Amino acid replacements in a minibinder designed against an OmpR/PhoB-type domain

The target was an OmpR/PhoB-type domain-containing protein from the Terrabacteria group.

Target sequence: MELDPAAREVHKAGKPVELTYKEFELLKLLFSRRGVALTRDEILQAVWDYDYTGETRTVDMHVKALRQKLGEDIITTVRGVGYKMV

Starting binder sequence: MSEAEREERILRRDPELFLALVPALSDVYVVRILRGMSEDEQARFAQAAIDDPDRYSDEALEKFFLAADDADDPQAGRIFHAIEEYKRRRQ

Backbone model:
Amino acid sequence: MELDPAAREVHKAGKPVELTYKEFELLKLLFSRRGVALTRDEILQAVWDYDYTGETRTVDMHVKALRQKLGEDIITTVRGVGYKMV
Amino acid sequence: MSEAEREERILRRDPELFLALVPALSDVYVVRILRGMSEDEQARFAQAAIDDPDRYSDEALEKFFLAADDADDPQAGRIFHAIEEYKRRRQ
Repeated sequence: MELDPAAREVHKAGKPVELTYKEFELLKLLFSRRGVALTRDEILQAVWDYDYTGETRTVDMHVKALRQKLGEDIITTVRGVGYKMV
Repeated sequence: MSEAEREERILRRDPELFLALVPALSDVYVVRILRGMSEDEQARFAQAAIDDPDRYSDEALEKFFLAADDADDPQAGRIFHAIEEYKRRRQ
């Protein structure tokens, strides 16, 4: 997986992958914090806005969407904590 | 009027057709359509999914929620809860 934050581009095996705005922001966040497990609340605050009142499980569904588009191994679930990129 | 404009007009008039086609449509395009909707349109499209979730695949319902949430559609929470309740009742 190749990520270009400035161009807002992501490639898998040399081919561009289409991401929605929040899918890309979630990916960018985890990439910028590689090796650090972020909680769902931290991810919501960073990607959805600090006053987001919607369903917190949207994070889980967006992670699922990213795994489907980019591969099951790009994001690690840290049980009891949240998600990280290694 | 371009083909793209004609397609969008058709989709925005027919929530059931829109929802059935969500898995075949680009995720970015679905988000853009939802962002262009009025509050009344957003409520009507959410209600179509809520009223009759068994008409659509799980993929369609899930992608609809993701797109609504990405579009900051105020209906996203209602959509999510209805999908989860529907799935729960099936088990």

All structures and outcomes below reflect how a computational model saw the interface, and none was measured in a laboratory.

Trial 1 introduced F65A, D69P and H81R into the starting binder. Phe65 had rested against the target's Thr58 and Met61, Asp69 had hydrogen bonded to its Lys22, Trp48, Tyr52 and Thr58, and His81 had grazed its Glu55. The combination was predicted to be severely damaging, and no reliable binding arrangement emerged. Proline disrupts helices and alanine covers little surface, so either could have been responsible.

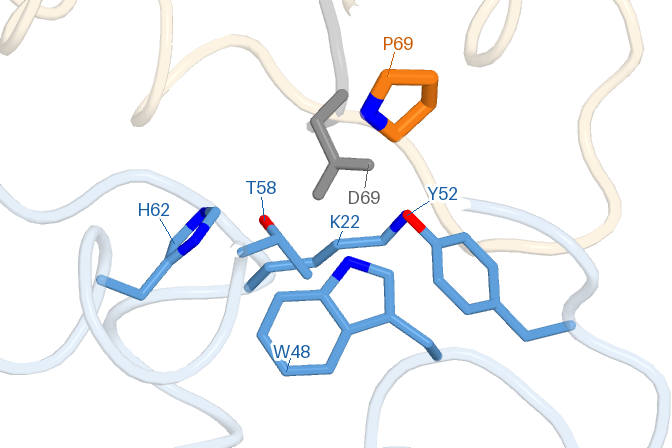
D69P, overlaid on the earlier design's pose near target Lys22, Trp48, Tyr52 and Thr58, with the old side chain gray, the new one orange and target residues blue. Only one of the repeated predictions is pictured each time, with dashes for its possible hydrogen bonds; a bond that most other predictions lack is treated as absent in the text.

Trial 2 combined D27L, V28I and F65K. The binder's Asp27 had formed a salt bridge with target Lys69 while lying near the like-charged Glu23, and Val28 had leaned on target Glu18. Phe65 had covered target Thr58 and Met61. This variant came out far behind in the prediction and could not be placed with confidence. Losing the salt bridge and putting a charge against methionine were both plausible costs.

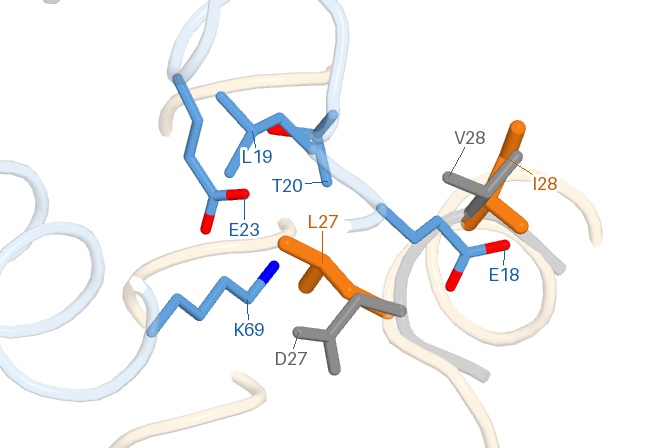
D27L and V28I, overlaid on the earlier design's pose near target Glu18, Thr20, Glu23 and Lys69.

In trial 3, the replacements were D27A, V31D and D72S. The binder's Asp27 and Asp72 had paired with target Lys69 and Lys22, respectively, and Val31 had sat against target Thr20. The predicted damage was large, leaving the binder's position uncertain. The set removed the acidic partners of both lysines and made a nonpolar contact charged, any of which may have mattered.

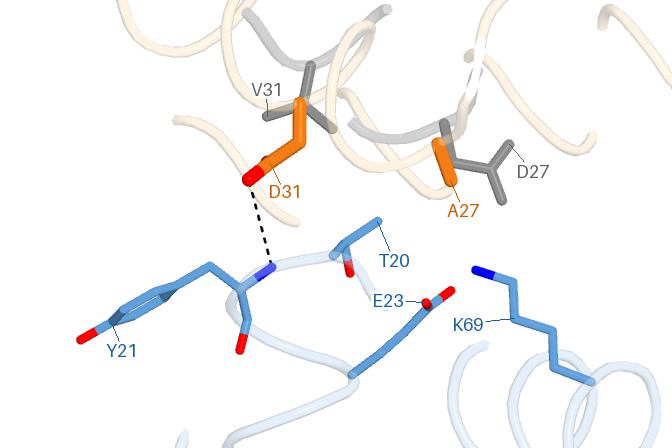
D27A and V31D beside target Thr20, Tyr21, Glu23 and Lys69.

Trial 4 tested V28Y, D70R and F80H. Val28 had touched target Glu18, Asp70 had hydrogen bonded to target Thr20 and the Lys22 backbone, and Phe80 had lain across target Glu55, Arg57 and Met61. The variant fell far behind the starting design in the prediction, with no dependable model of the complex. A long, positive arginine probably suited the site beside Lys22 poorly, although the other replacements could also have contributed.

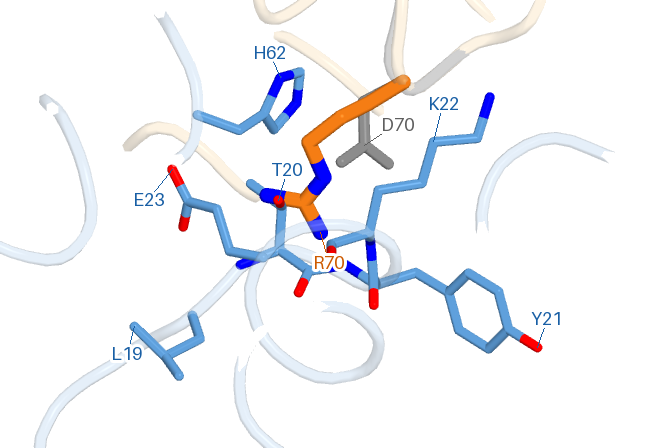
D70R, overlaid on the earlier design's pose near target Thr20, Lys22 and His62.

Trial 5 paired Q42L with D69S. The binder's Gln42, in helix 4, had no persistent target contact, whereas Asp69, in helix 5, had bonded to target Lys22, Trp48, Tyr52 and Thr58. The pair was predicted to be advantageous and became the running best. Ser69 kept a hydrogen bond to Thr58 and made a backbone hydrogen bond with Trp48, while Leu42 stayed clear of the target. The binder's Asp27 now reached target Thr20, and Asp70 bonded to target His62, although Ser26 and Glu62 of the binder lost their contacts. A small, neutral side chain may have let helix 5 settle better, but its effect was not separated from that of Q42L.

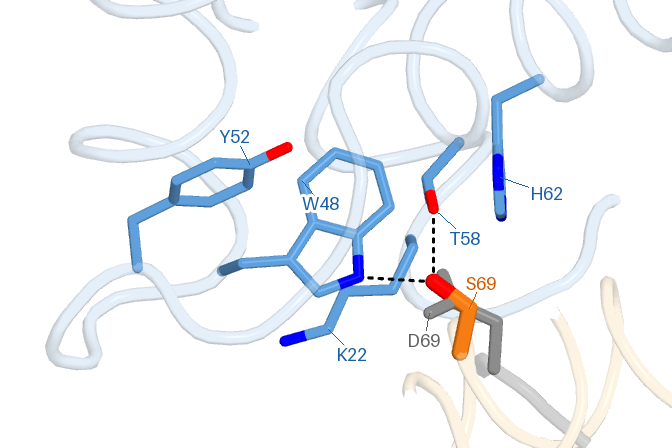
D69S among target Lys22, Trp48, Tyr52, Thr58 and His62.

Trial 6 applied D27N and D72E to that design. Asp27 had touched target Thr20 and paired with Lys69 near Glu23, and the loop residue Asp72 had paired with target Lys22. The variant came out behind in the prediction. Asn27 hydrogen bonded to Glu23 and Lys69 but gave up the salt bridge, and neither it nor the binder's Val31 still packed against Thr20. Glu72 retained its salt bridge but approached the target's Asp49. Either the lost charge or this new repulsion could have explained the decline.

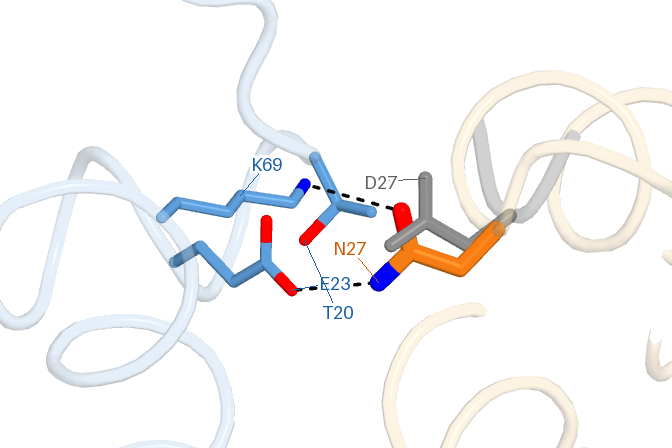
D27N beside target Thr20, Glu23 and Lys69.

Trial 7 comprised D27H, V28H and H81N. Asp27 had engaged target Thr20 and Lys69, Val28 had by now nestled against target Glu18, Leu19 and Thr20, and His81 had only brushed target Glu55. The prediction put this variant far behind the running best. The binder shifted, with His27 touching only Thr20, His28 making no lasting contact and Asn81 skimming Glu55 and Arg57. Its Val31, Leu66 and Ser69 also lost contacts, despite gains at its Glu62 and Asp70. The histidines probably anchored helix 3 less well than an acid and a compact nonpolar residue.

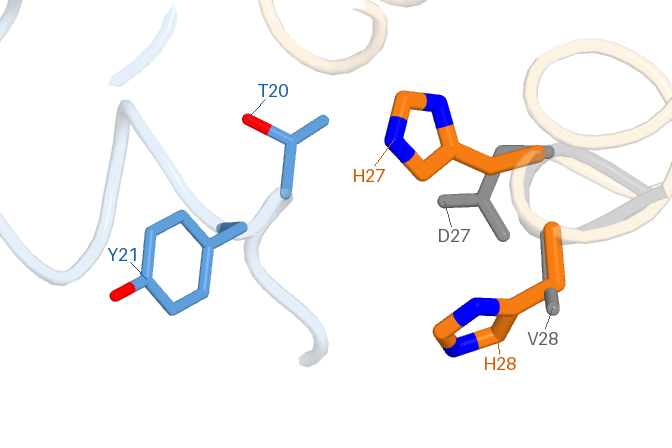
D27H and V28H near target Thr20 and Tyr21, with the old binder overlaid on the new pose.

Trial 8 brought together M37L, F65L and H81R. The binder's Met37, in a loop, had no regular target contact, Phe65 had covered target Thr58 and Met61, and His81 had lightly touched target Glu55. This set came out ahead in the prediction and was carried forward. Leu65 packed against Met61 alone, Arg81 still only grazed Glu55, and Leu37 remained out of contact. Leucine was evidently an adequate partner for methionine, but the gain could not be assigned to one replacement.

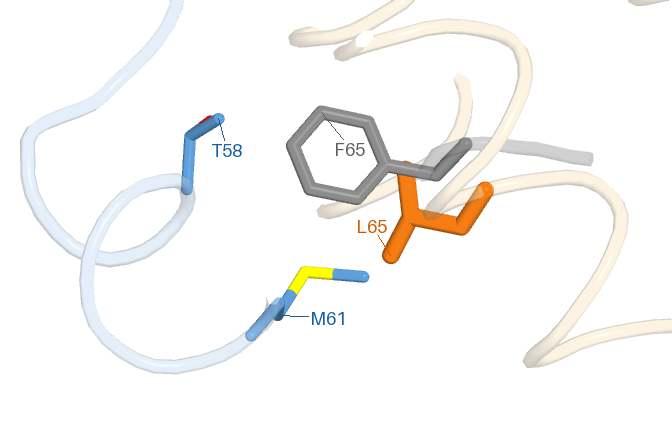
F65L beside target Thr58 and Met61.

Trial 9 made the replacements F45V, D52H and K87F, in helix 4, a loop and helix 6 of the binder. None of the original residues had steadily touched the target. The set was predicted to be advantageous and became the new running best. The new residues made no steady contact either, so the interface offered no explanation, and an effect on the binder's own fold was only a possibility.

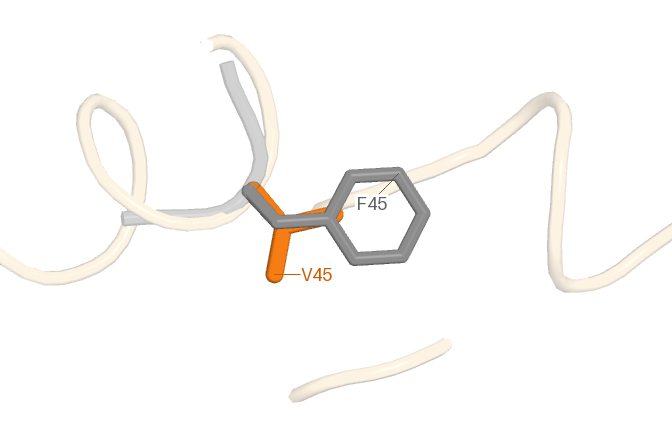
F45V, with no target residue near enough to be drawn.

Trial 10 tested E84L alone. Glu84, in helix 6 of the binder, had formed a salt bridge with target Arg57. The replacement was predicted to be strongly damaging. Leu84 lay against target Glu55 and Arg57, and the binder's Phe80 lost its contact with Arg57. A purely nonpolar side chain was probably a poor match for this charged patch.

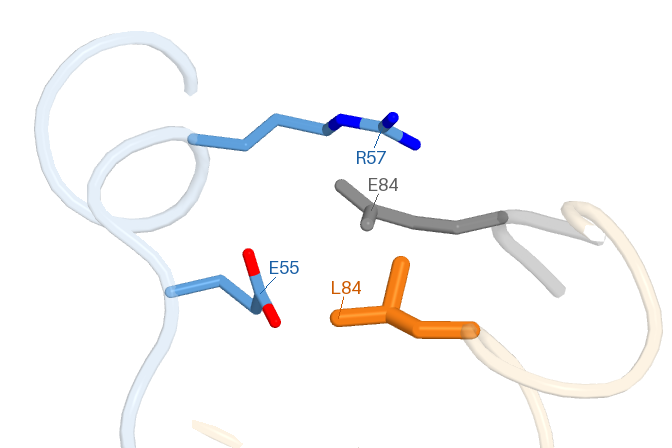
E84L near target Glu55 and Arg57, with the old binder overlaid on the new pose.

Trial 11 examined D27N by itself, at the aspartate that had contacted target Thr20 and bridged to Lys69 near Glu23. The variant came out far behind in the prediction. As in trial 6, Asn27 hydrogen bonded to Glu23 and Lys69 and no longer packed against Thr20. Because asparagine is nearly the same size as aspartate, the result suggested that the charge pairing with Lys69 was worth more than relief from the repulsion by Glu23.

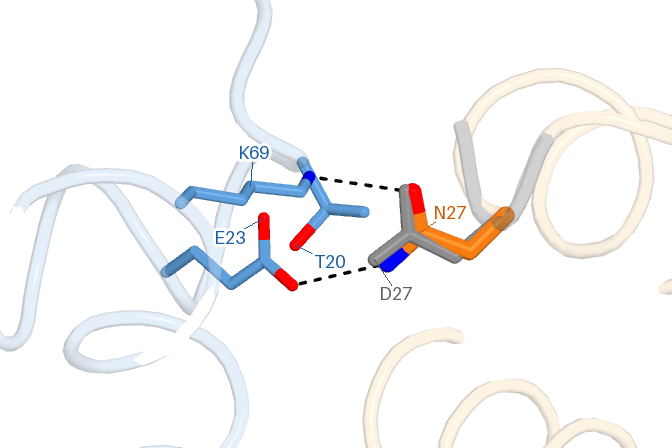
D27N with target Thr20, Glu23 and Lys69.

In trial 12, the single replacement was F80K. The ring of Phe80 had spanned target Glu55, Arg57 and Met61. A large setback was predicted. Lys80 kept only the contact with Glu55 and formed no salt bridge there. A narrow, charged chain apparently could not substitute for a broad ring over Met61 and the aliphatic part of Arg57.

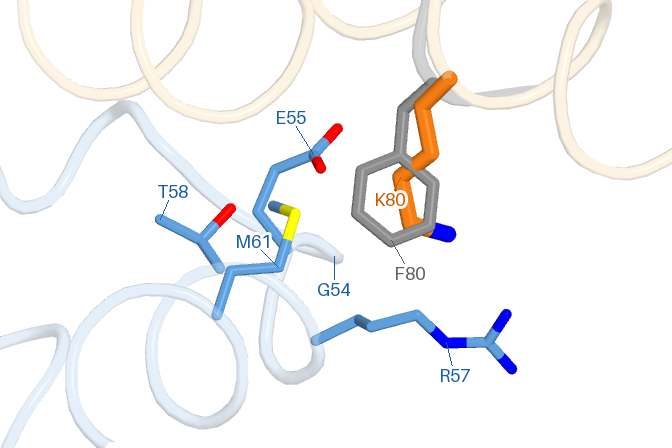
F80K near target Glu55, Arg57, Thr58 and Met61.

Trial 13 combined L66M, D70S and F80Y. Leu66 had packed against target Met61 and His62, Asp70 had hydrogen bonded to target Thr20, His62 and the Lys22 backbone, and Phe80 had covered target Glu55, Arg57 and Met61. The set was predicted to be highly damaging, and the complex could not be modelled reliably. Serine was probably too short to maintain the aspartate's network, though the two milder replacements were not tested separately.

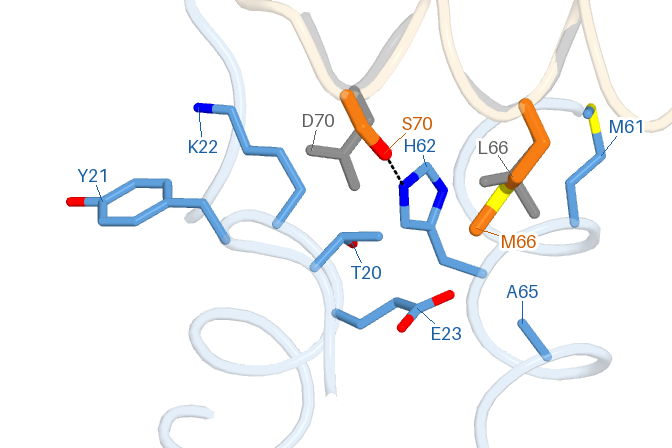
D70S and L66M near target Thr20, Lys22, Met61 and His62.

Trial 14 introduced V31I, L66S and G77R. Val31 had rested on target Thr20 and Leu66 on target Met61 and His62, while Gly77 had no consistent contact. This variant finished far behind in the prediction, without a trustworthy placement on the target. Exchanging leucine for a small polar residue may have left a gap over Met61, but the added bulk at the other positions could also have interfered.

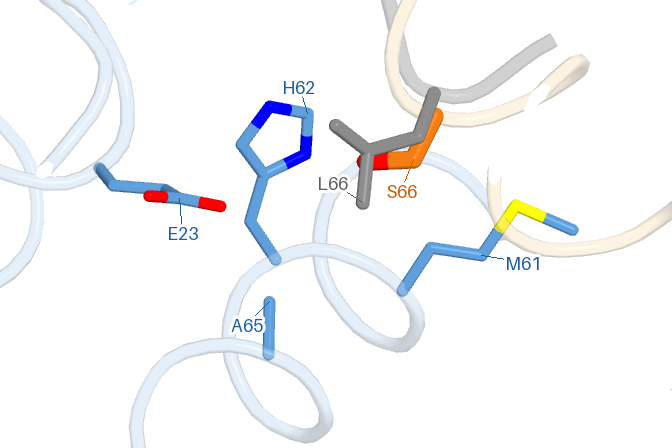
L66S near target Glu23, Met61, His62 and Ala65.

Trial 15 tested G77K alone, at the helix 6 glycine that had made no steady contact with the target. The replacement was predicted to be advantageous and joined the running best. Lys77 only brushed target Thr53, which hardly accounted for the gain. Lysine favors a helix more than glycine does, so it may have steadied the segment carrying the binder's Phe80.

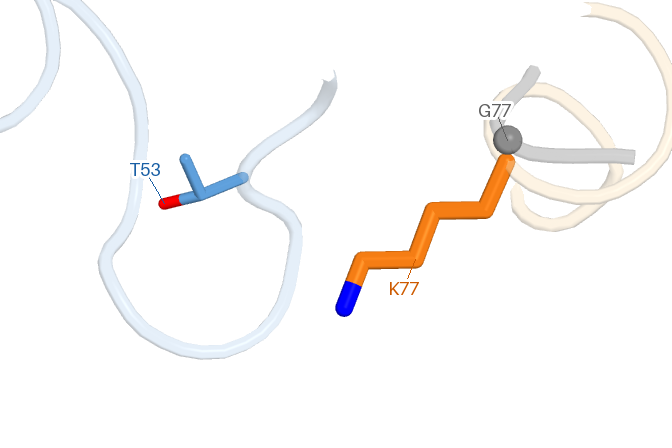
G77K beside target Thr53.

Trial 16 paired A24G with E84L. The binder's Ala24, in helix 2, had been out of steady contact, and Glu84 now only grazed target Arg57. The prediction placed the pair far behind. Gly24 made no lasting contact, and Leu84 packed against target Glu55 and Arg57. The binder's Lys77 gained a salt bridge to target Asp49, and both it and Phe80 reached target Tyr52, but Asp72 lost its bridge to target Lys22. The added contacts evidently did not offset leucine in a charged patch, a possibly loosened helix 2, or both.

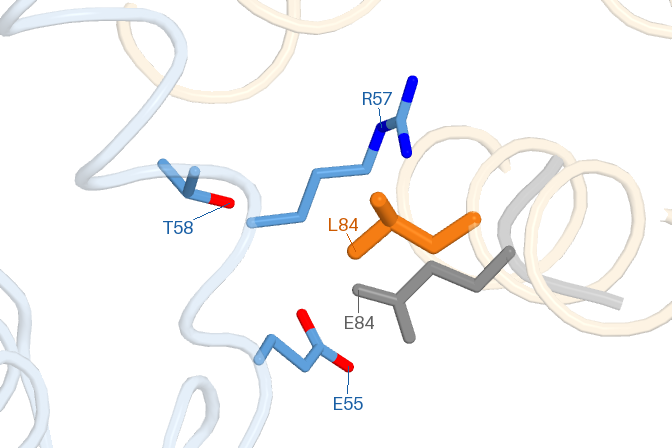
E84L near target Glu55, Arg57 and Thr58, with the old binder overlaid on the new pose.

Trial 17 made the replacement V22A in helix 2, where the binder's valine had no sustained target contact. It was predicted to be severely damaging. Ala22 also stayed off the target, yet the binder's Asp70 lost its packing against target Thr20 and its bond to His62, and Asp72 separated from target Lys22. New contacts from the binder's Glu62 to target Met61 and from Phe87 to target Arg57 did not compensate. The valine may have supported the fold that positioned those aspartates.

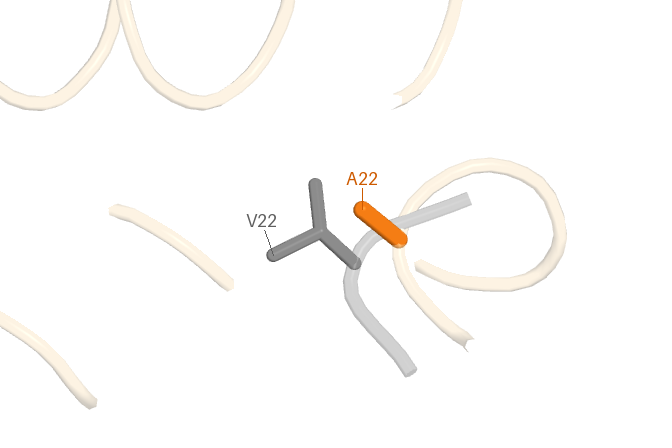
V22A, with no target residue within drawing range.

Trial 18 applied E84L alone to the running best, in which Glu84 had lightly touched target Arg57. The variant came out far behind in the prediction, with Leu84 merely skimming target Glu55 and Arg57. With no salt bridge to lose this time, the contacts explained little, although a preference for a polar residue near these charges would fit every trial of this replacement.

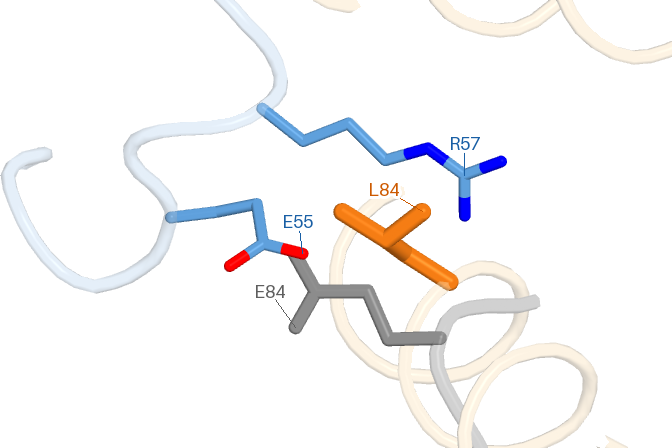
E84L beside target Glu55 and Arg57, with the old binder overlaid on the new pose.

The best design overall was that of trial 15, carrying M37L, Q42L, F45V, D52H, F65L, D69S, G77K, H81R and K87F. It came out far ahead of the starting design in the prediction, and its interface was modelled with confidence.

Final binder sequence: MSEAEREERILRRDPELFLALVPALSDVYVVRILRGLSEDELARVAQAAIDHPDRYSDEALEKFLLAASDADDPQAKRIFRAIEEYFRRRQ

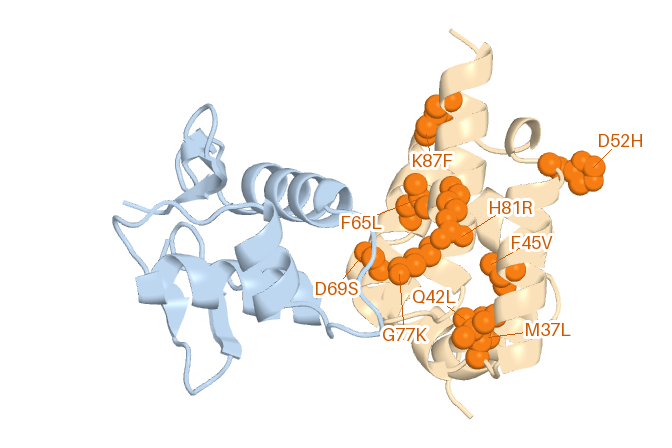
The whole final complex, with the target pale blue, the binder pale orange and side chains that differ from the start shown as orange spheres.

Taken together, the predictions favored a binder with nonpolar cover for the target's Met61 and acidic partners for its lysines. Leu65, Leu66 and Phe80 of the binder supplied the cover, with Phe80 also reaching target Glu55 and Thr58 in the final design. Asp27 paired with target Lys69 and Asp72 with target Lys22, while Asp70 hydrogen bonded to target Thr20, His62 and the Lys22 backbone. The compact Val28 and Val31 rested on the target's stretch from Glu18 to Thr20, and the small Ser69 fitted beside its Trp48 and Thr58. At the margins and away from the interface, the predictions preferred lysine to glycine at binder position 77, glutamate to leucine at 84 and valine to alanine at 22.

The clearest changes to avoid were those tested singly: D27N, F80K, E84L and V22A. Proline at binder position 69, replacement of Asp70, and small or charged residues at 65 and 66 were also disfavored, but only in combinations, so those cautions were less certain.